# Fitting a minibinder to a surface of rings and charges

How can one small protein cover exposed aromatic rings while satisfying the polar groups between them? That is the problem at this site on the target, a mycothiol-dependent maleylpyruvate isomerase metal-binding domain-containing protein from Actinomycetes.

Target sequence: MDLIQAHGLAMTEFDRRVRAIAPEQWVLGTPCREWSVRDLVGHLVYEQLWAPELLAGCTVKQVGDRFDHDNLGDDPLVSWVVAAAAAREAWLEPDALSKSVSVSWGSIDAEEYCWQMTTDLAVHAWDLARSIGADERLDPDLASTVLAYVERNIGEWGETSMFDSPVPVAPDADAQTRLIGLLGRKP

Starting binder, 69 residues: MSVKYFIKILMFKFVLFDLLIRRYATKKELKEIKKELKKLLEKYKDDPEKKEKIENAIKDVEELIEKRK

Predicted complex (target, then binder):
Amino acid sequence: MDLIQAHGLAMTEFDRRVRAIAPEQWVLGTPCREWSVRDLVGHLVYEQLWAPELLAGCTVKQVGDRFDHDNLGDDPLVSWVVAAAAAREAWLEPDALSKSVSVSWGSIDAEEYCWQMTTDLAVHAWDLARSIGADERLDPDLASTVLAYVERNIGEWGETSMFDSPVPVAPDADAQTRLIGLLGRKP
Amino acid sequence: MSVKYFIKILMFKFVLFDLLIRRYATKKELKEIKKELKKLLEKYKDDPEKKEKIENAIKDVEELIEKRK
């Protein structure tokens, strides 16, 4: 699956669960320990707001603290939909993946940034589904694609006293179960 | 999210790590992040590209610590 297609599927998987949040569920906890459902969605909105800026060539320092507030406001669903649409539009621009983005410690390929966003959207779609009691199944081709990306990169980070070990899974577990376990969650 | 969980999730997500610590990390967590970055710097001291990125990350975290209330 190509990366722009994977990003679209990951966004769809998260979007479906955001739209499924009942009004009383925004206060529920999530697998991301100290984050409520509202905190998790707010985190993803924050990430979407950054994508158009970085892809347009702004540096992290130039944007500064522009998004350092409550980005959800009074209508969290609308805030998500608007931010997600703007981010997806930026990724769909011709040559988006050929760019570099400027972060505080250097330049990173936009293709790598897109992989990071795709992974975060897919994994947090599972977190959100778990939190609200929705269907936890991700698209299996998306799960396989993201797992392969994570496996290529996880050796670089290694284990330290600050990292928890991956959660063990069955030897014949599917890609989603392996991915969720690898990232320290119980599938 | 604890600093350990926060770091583990974001260490393979270099762009998202920058964004997350800027918005969400407390002063205490930033000091812990700096400590872990110094351990990574020693681990990768013989890799010029990673060494430079880690050094720049330490400088960024030091600036955030100074600004954080």

All structures and effects on binding here are computed by a model, not measured. Each mutant is made from the running best and compared with it, and its replacements carry forward only where stated.

## The first helix and its approach

What does M11L+V15F do? Binder Met11 has no steady partner, while Val15 lies against target Val103, Ile108 and Tyr113.

The mutant ranks lower. Phe15 keeps those neighbors and adds target Leu54, but the binder shifts and loses contacts with target Met162. The ring may be too bulky here, though its effect cannot be separated from that of Leu11.

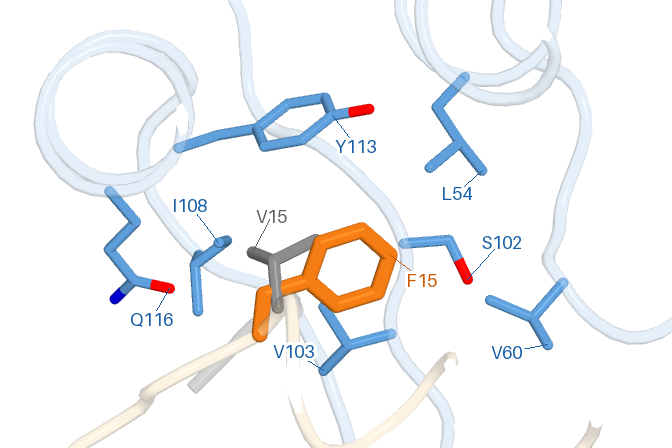
V15F near target Leu54, Val103 and Tyr113, with the old side chain gray, the new one orange and target residues blue. Only one of the repeated predictions is pictured each time, with dashes for its possible hydrogen bonds; the text follows the consensus of the predictions, so the two can differ.

How does K13F+L19I+R23K fare? Binder Lys13 grazes target Gln116 and Trp157, Leu19 meets target Tyr46 and Trp50, and Arg23 lies along target Tyr46, Asp68 and His69.

By the model, it is far more likely to bind, and it becomes the running best. Phe13 rests on target Trp105, Ile19 adds target Glu47, and Lys23 hydrogen-bonds to the target backbone at Phe67 as well as His69. Covering tryptophan with an aromatic ring plausibly helps, but the gain belongs to the replacements together.

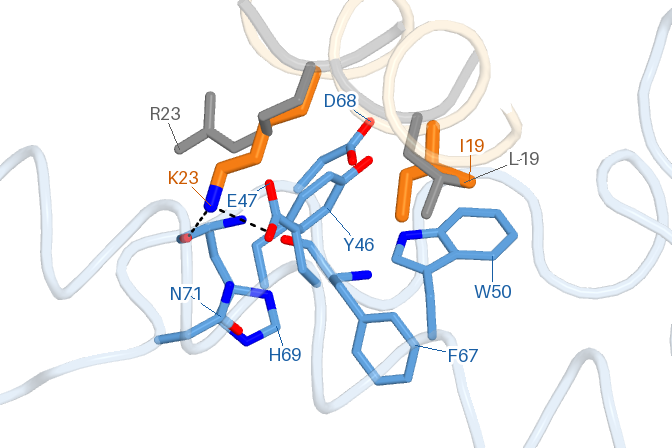
R23K and L19I beside target Tyr46, Glu47, Trp50, Phe67 and His69.

What follows from K8N+D18M+I19F? Binder Lys8 forms a salt bridge with target Asp164, Asp18 hydrogen-bonds to target Ser104, and Ile19 makes a backbone hydrogen bond with target Tyr46.

The combination is computed to be unfavorable. Asn8 bonds to the backbone of target Met162, and Met18 and Phe19 reach more nonpolar surface, but the pose moves and those earlier polar links disappear. Extra packing apparently fails to repay their loss.

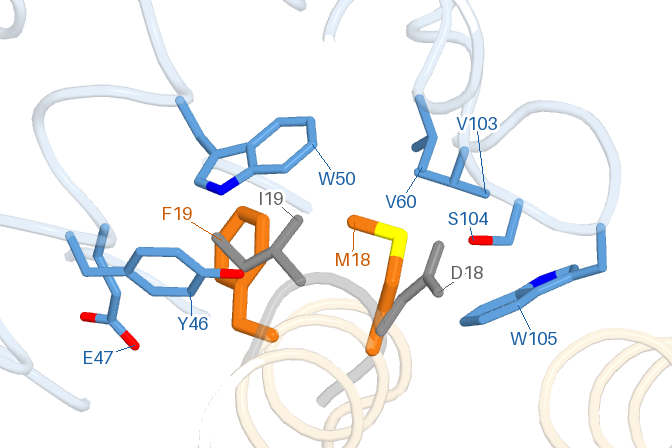
I19F and D18M among target Tyr46, Trp50, Ser104 and Trp105.

## The loop and the target's tryptophans

Does F6Y+I7L matter? Neither binder Phe6 nor Ile7 holds a lasting target contact in the running best.

The ranking is essentially unchanged. Tyr6 only brushes target Trp35 and Leu7 finds no partner, so these conservative replacements probably have little to alter.

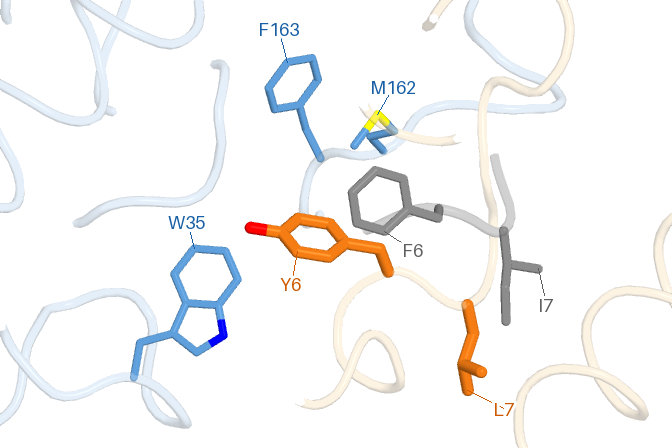
F6Y and I7L with target Trp35, Met162 and Phe163.

What about L10F+F13I+F14V? Binder Leu10 has no steady contact, Phe13 covers target Trp105, and Phe14 touches target Gln116 and Trp157.

This mutant ranks far lower. Ile13 now meets target Gln116, Val14 takes over at target Trp105, and Phe10 skims target Trp157. A small branched side chain may be a poor substitute for the ring against Trp105.

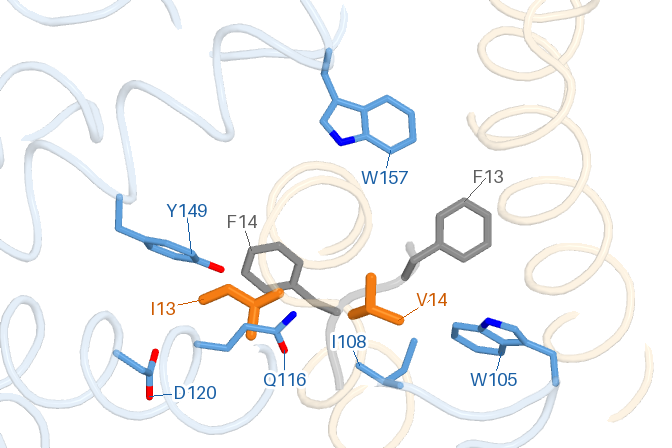
F14V and F13I near target Trp105, Ile108, Gln116 and Trp157.

Where does I9E+K23R+N56D land? Binder Ile9 lightly touches target Trp157, Lys23 bonds to the target backbone at Phe67 and His69, and Asn56 leans on target Trp105.

The model finds it less likely to bind. Glu9 sits near target Glu159, Arg23 lacks the Phe67 bond, and Asp56 scarcely reaches Trp105. Repulsion between the glutamates and either diminished contact could all contribute.

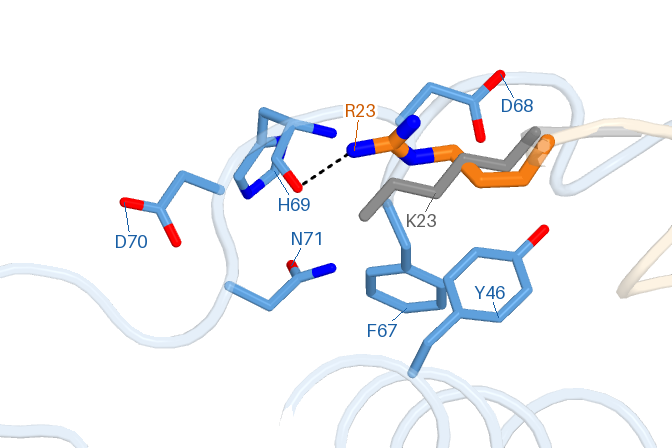
K23R beside target Tyr46, Phe67, Asp68 and His69.

What is the effect of F14S+K53M? Binder Phe14 lies against target Gln116 and Trp157, and Lys53, in the third helix, against target Trp105.

The pair is computed to be favorable and joins the running best. Ser14 keeps Gln116, while Met53 spans both tryptophans. Binder Ile7 settles onto target Asp120, Val123 and Leu183, although Lys8 loses its salt bridge. Removing the ring may make room at Trp157 for methionine, whose flexible, uncharged chain suits aromatic faces.

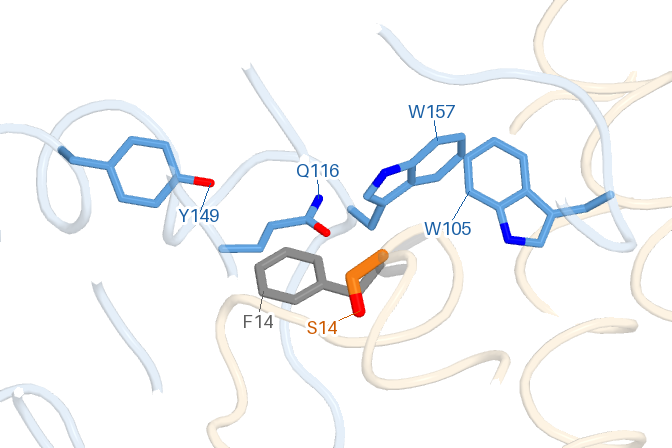
F14S with target Trp105, Gln116, Tyr149 and Trp157.

## The face of the first helix

How does L10A+D18E+I19L compare? Binder Leu10 touches target Gln116, Asp18 bonds to target Ser104, and Ile19 contacts target Tyr46, Glu47 and Trp50.

It ranks lower. Glu18 preserves the Ser104 bonds, but Ala10 leaves Gln116, Leu19 loses Glu47, and binder Leu20 slips off Tyr46 and Glu47. Isoleucine's branching may seat this helix better, though no mutant tests that alone.

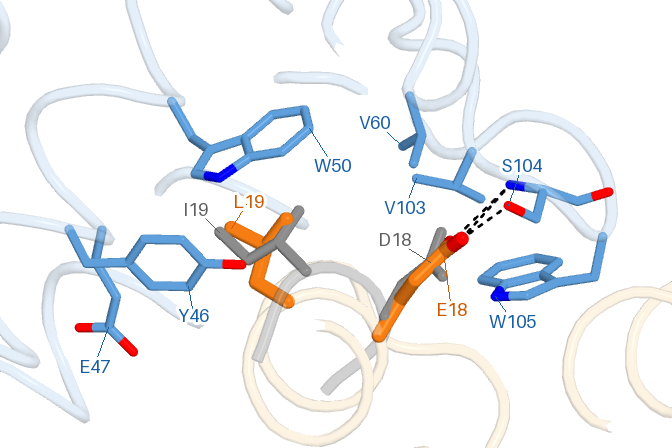
D18E and I19L near target Tyr46, Glu47, Trp50 and Ser104.

What comes of K4Y+K8T+V15M? Binder Lys4 sits near the similarly charged target Arg33, Lys8 touches target Ile154 and Phe163, and Val15 nestles among target Val103, Ile108 and Tyr113.

Binding becomes less likely, by the model. Tyr4 reaches target Met162 and Phe163, and Met15 trades Ile108 for target Leu54. Thr8 takes up target Asp120 and Val123, which binder Ile7 vacates. Displacing Ile7 may be costly, as may enlarging position 15 again.

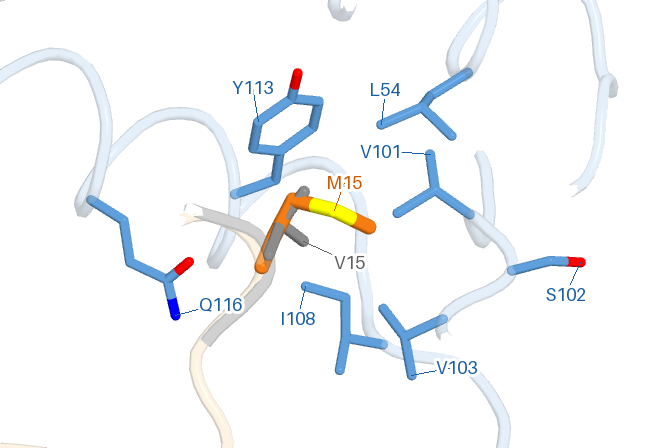
V15M among target Leu54, Val103, Ile108 and Tyr113.

## The long loop and its flanking helices

How does the design respond to Y5F+F13S? Binder Tyr5 contacts target Cys32, Arg33 and Trp35, hydrogen-bonding to the arginine, while Phe13 now touches target Trp105 and Trp157.

These replacements are computed to be unfavorable. The binder repositions, Phe5 retains only Trp35, and Ser13 bonds to target Gln116 instead of covering the tryptophans. Losing the ring at 13 is a likely cause, perhaps compounded by the change at 5.

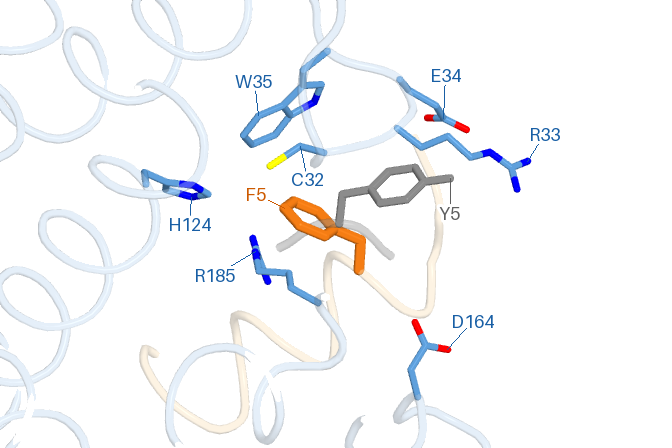
Y5F beside target Cys32, Arg33 and Trp35.

And Y5S+L20S+R22K? Binder Tyr5 has the contacts just described, Leu20 rests on target His43, Tyr46 and Glu47, and Arg22 on target Val60.

The mutant ranks about level with the running best. Ser5 bonds to the backbone of target Arg33, Ser20 hardly reaches its neighbors, and Lys22 adds target Trp50. Either the original side chains are dispensable or gains offset losses.

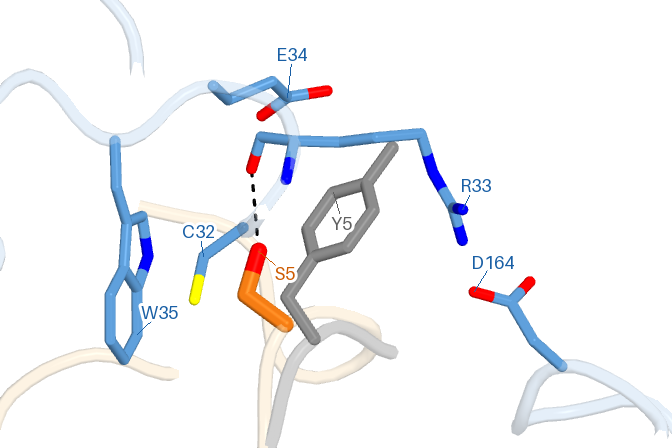
Y5S with target Cys32, Arg33, Glu34 and Trp35.

What happens with M11E+F13K+S14F? Binder Met11 lies on target Thr160 and Phe163, Phe13 on target Trp105 and Trp157, and Ser14 on target Gln116.

The model makes this mutant far less likely to bind. In a shifted pose, Glu11 approaches target Glu159, Lys13 abandons the tryptophans for target Ile108, and Phe14 stays by Gln116. Charge repulsion and lost aromatic packing are plausible causes.

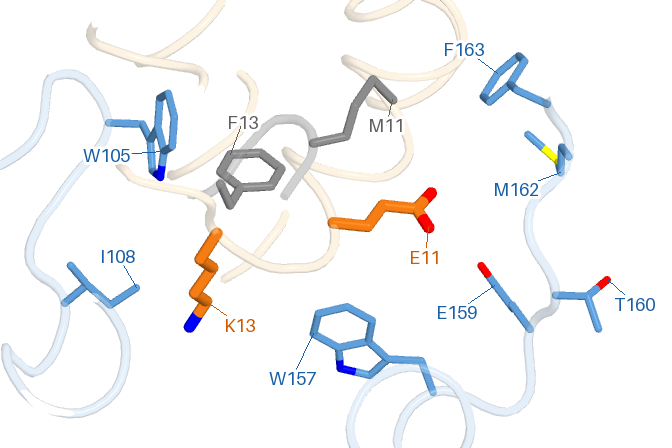
F13K and M11E near target Trp105, Trp157, Glu159 and Phe163.

Where does M11V+Y24T rank? Binder Met11 touches target Thr160 and Phe163, and Tyr24, in the first helix, meets target His43 and Tyr46.

It ranks lower. Val11 keeps only Phe163, Thr24 has no stable partner, and binder Leu20 also loses His43 and Tyr46. The shorter side chains probably lack the necessary reach.

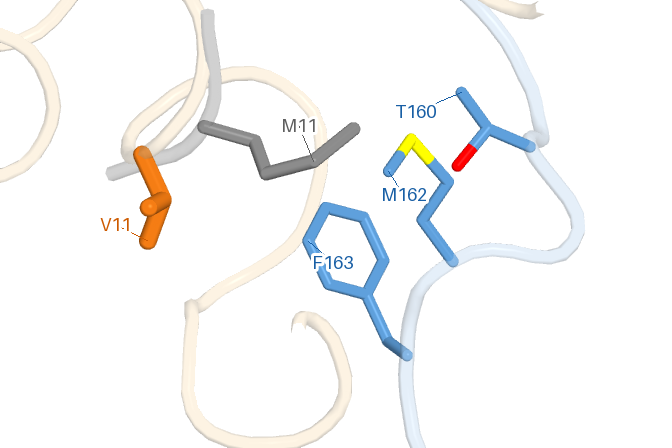
M11V beside target Thr160, Met162 and Phe163.

What does L40M+K50M change? Binder Leu40, in the second helix, grazes target Trp157, and Lys50, in the third, lies against that ring.

The computed effect is unfavorable. Neither methionine holds a target contact, and the binder shifts, losing loop contacts at Tyr5 and Ile7. Lysine's long, positively tipped chain may suit the tryptophan, but the local contacts do not explain the distant losses.

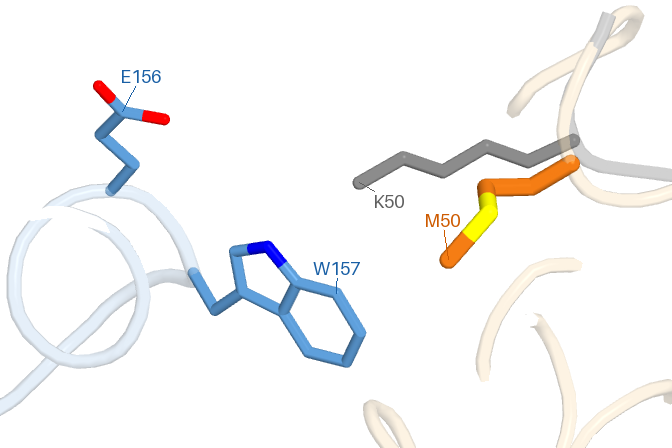
K50M with target Glu156 and Trp157.

How does I7L+L20I+I33M do? Binder Ile7 fits against target Asp120, Val123, His124 and Leu183, Leu20 against target His43, Tyr46 and Glu47, and Ile33, in the second helix, against target Met162.

It is less likely to bind, by the model. Leu7 retains only His124 and Ile20 only His43, while Met33 stays on Met162. I7L appeared in a neutral mutant when position 7 had no partner, so its shape may matter only once it is engaged. Lost packing at 20 is a weaker explanation, since the Ser20 mutant holds level.

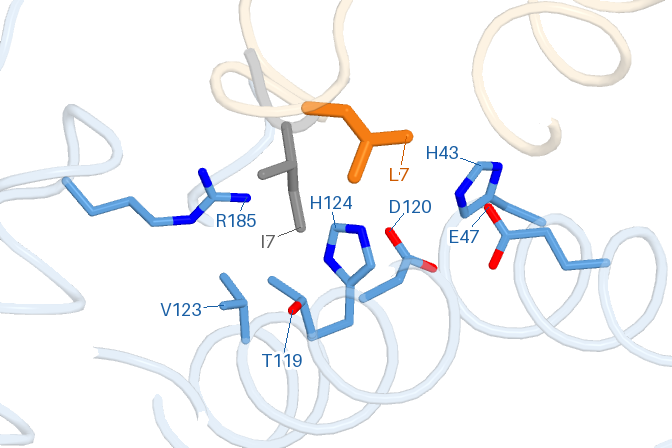
I7L near target Asp120, Val123 and His124.

## The whole interface

The overall best design carries K13F+F14S+L19I+R23K+K53M. It ranks far higher than the start, and its interface is predicted with confidence.

Final sequence: MSVKYFIKILMFFSVLFDILIRKYATKKELKEIKKELKKLLEKYKDDPEKKEMIENAIKDVEELIEKRK

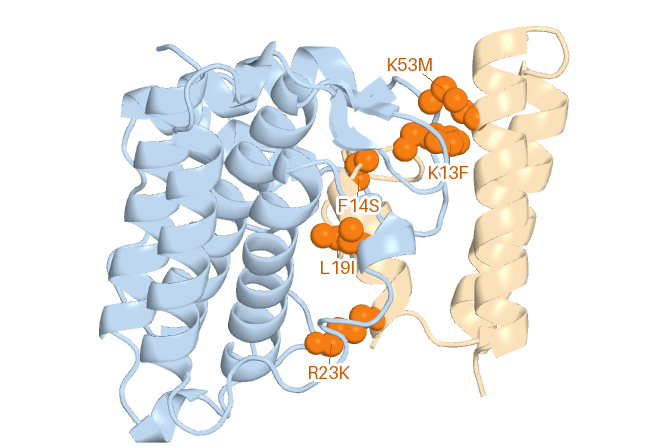
The final complex, with the target pale blue, the binder pale orange and side chains that differ from the start as orange spheres.

Because every mutant combines replacements, preferences at single positions are inferences. The predictions favor nonpolar cover for target Trp105 and Trp157, supplied by binder Phe13 and Met53, with a small serine at 14. Along the binder's first helix, they favor compact Val15 against target Val103 and Ile108, Asp18 bonding to target Ser104, branched Ile19 by target Tyr46 and Trp50, and Lys23 reaching the target backbone. Binder Ile7, Met11, Tyr24 and Lys50 appear to provide supporting packing.

The predictions disfavor removing the ring at binder position 13, enlarging position 15, and placing acidic side chains at 9 or 11 near target Glu159. They also give reason to distrust new contacts that pull the loop out of place.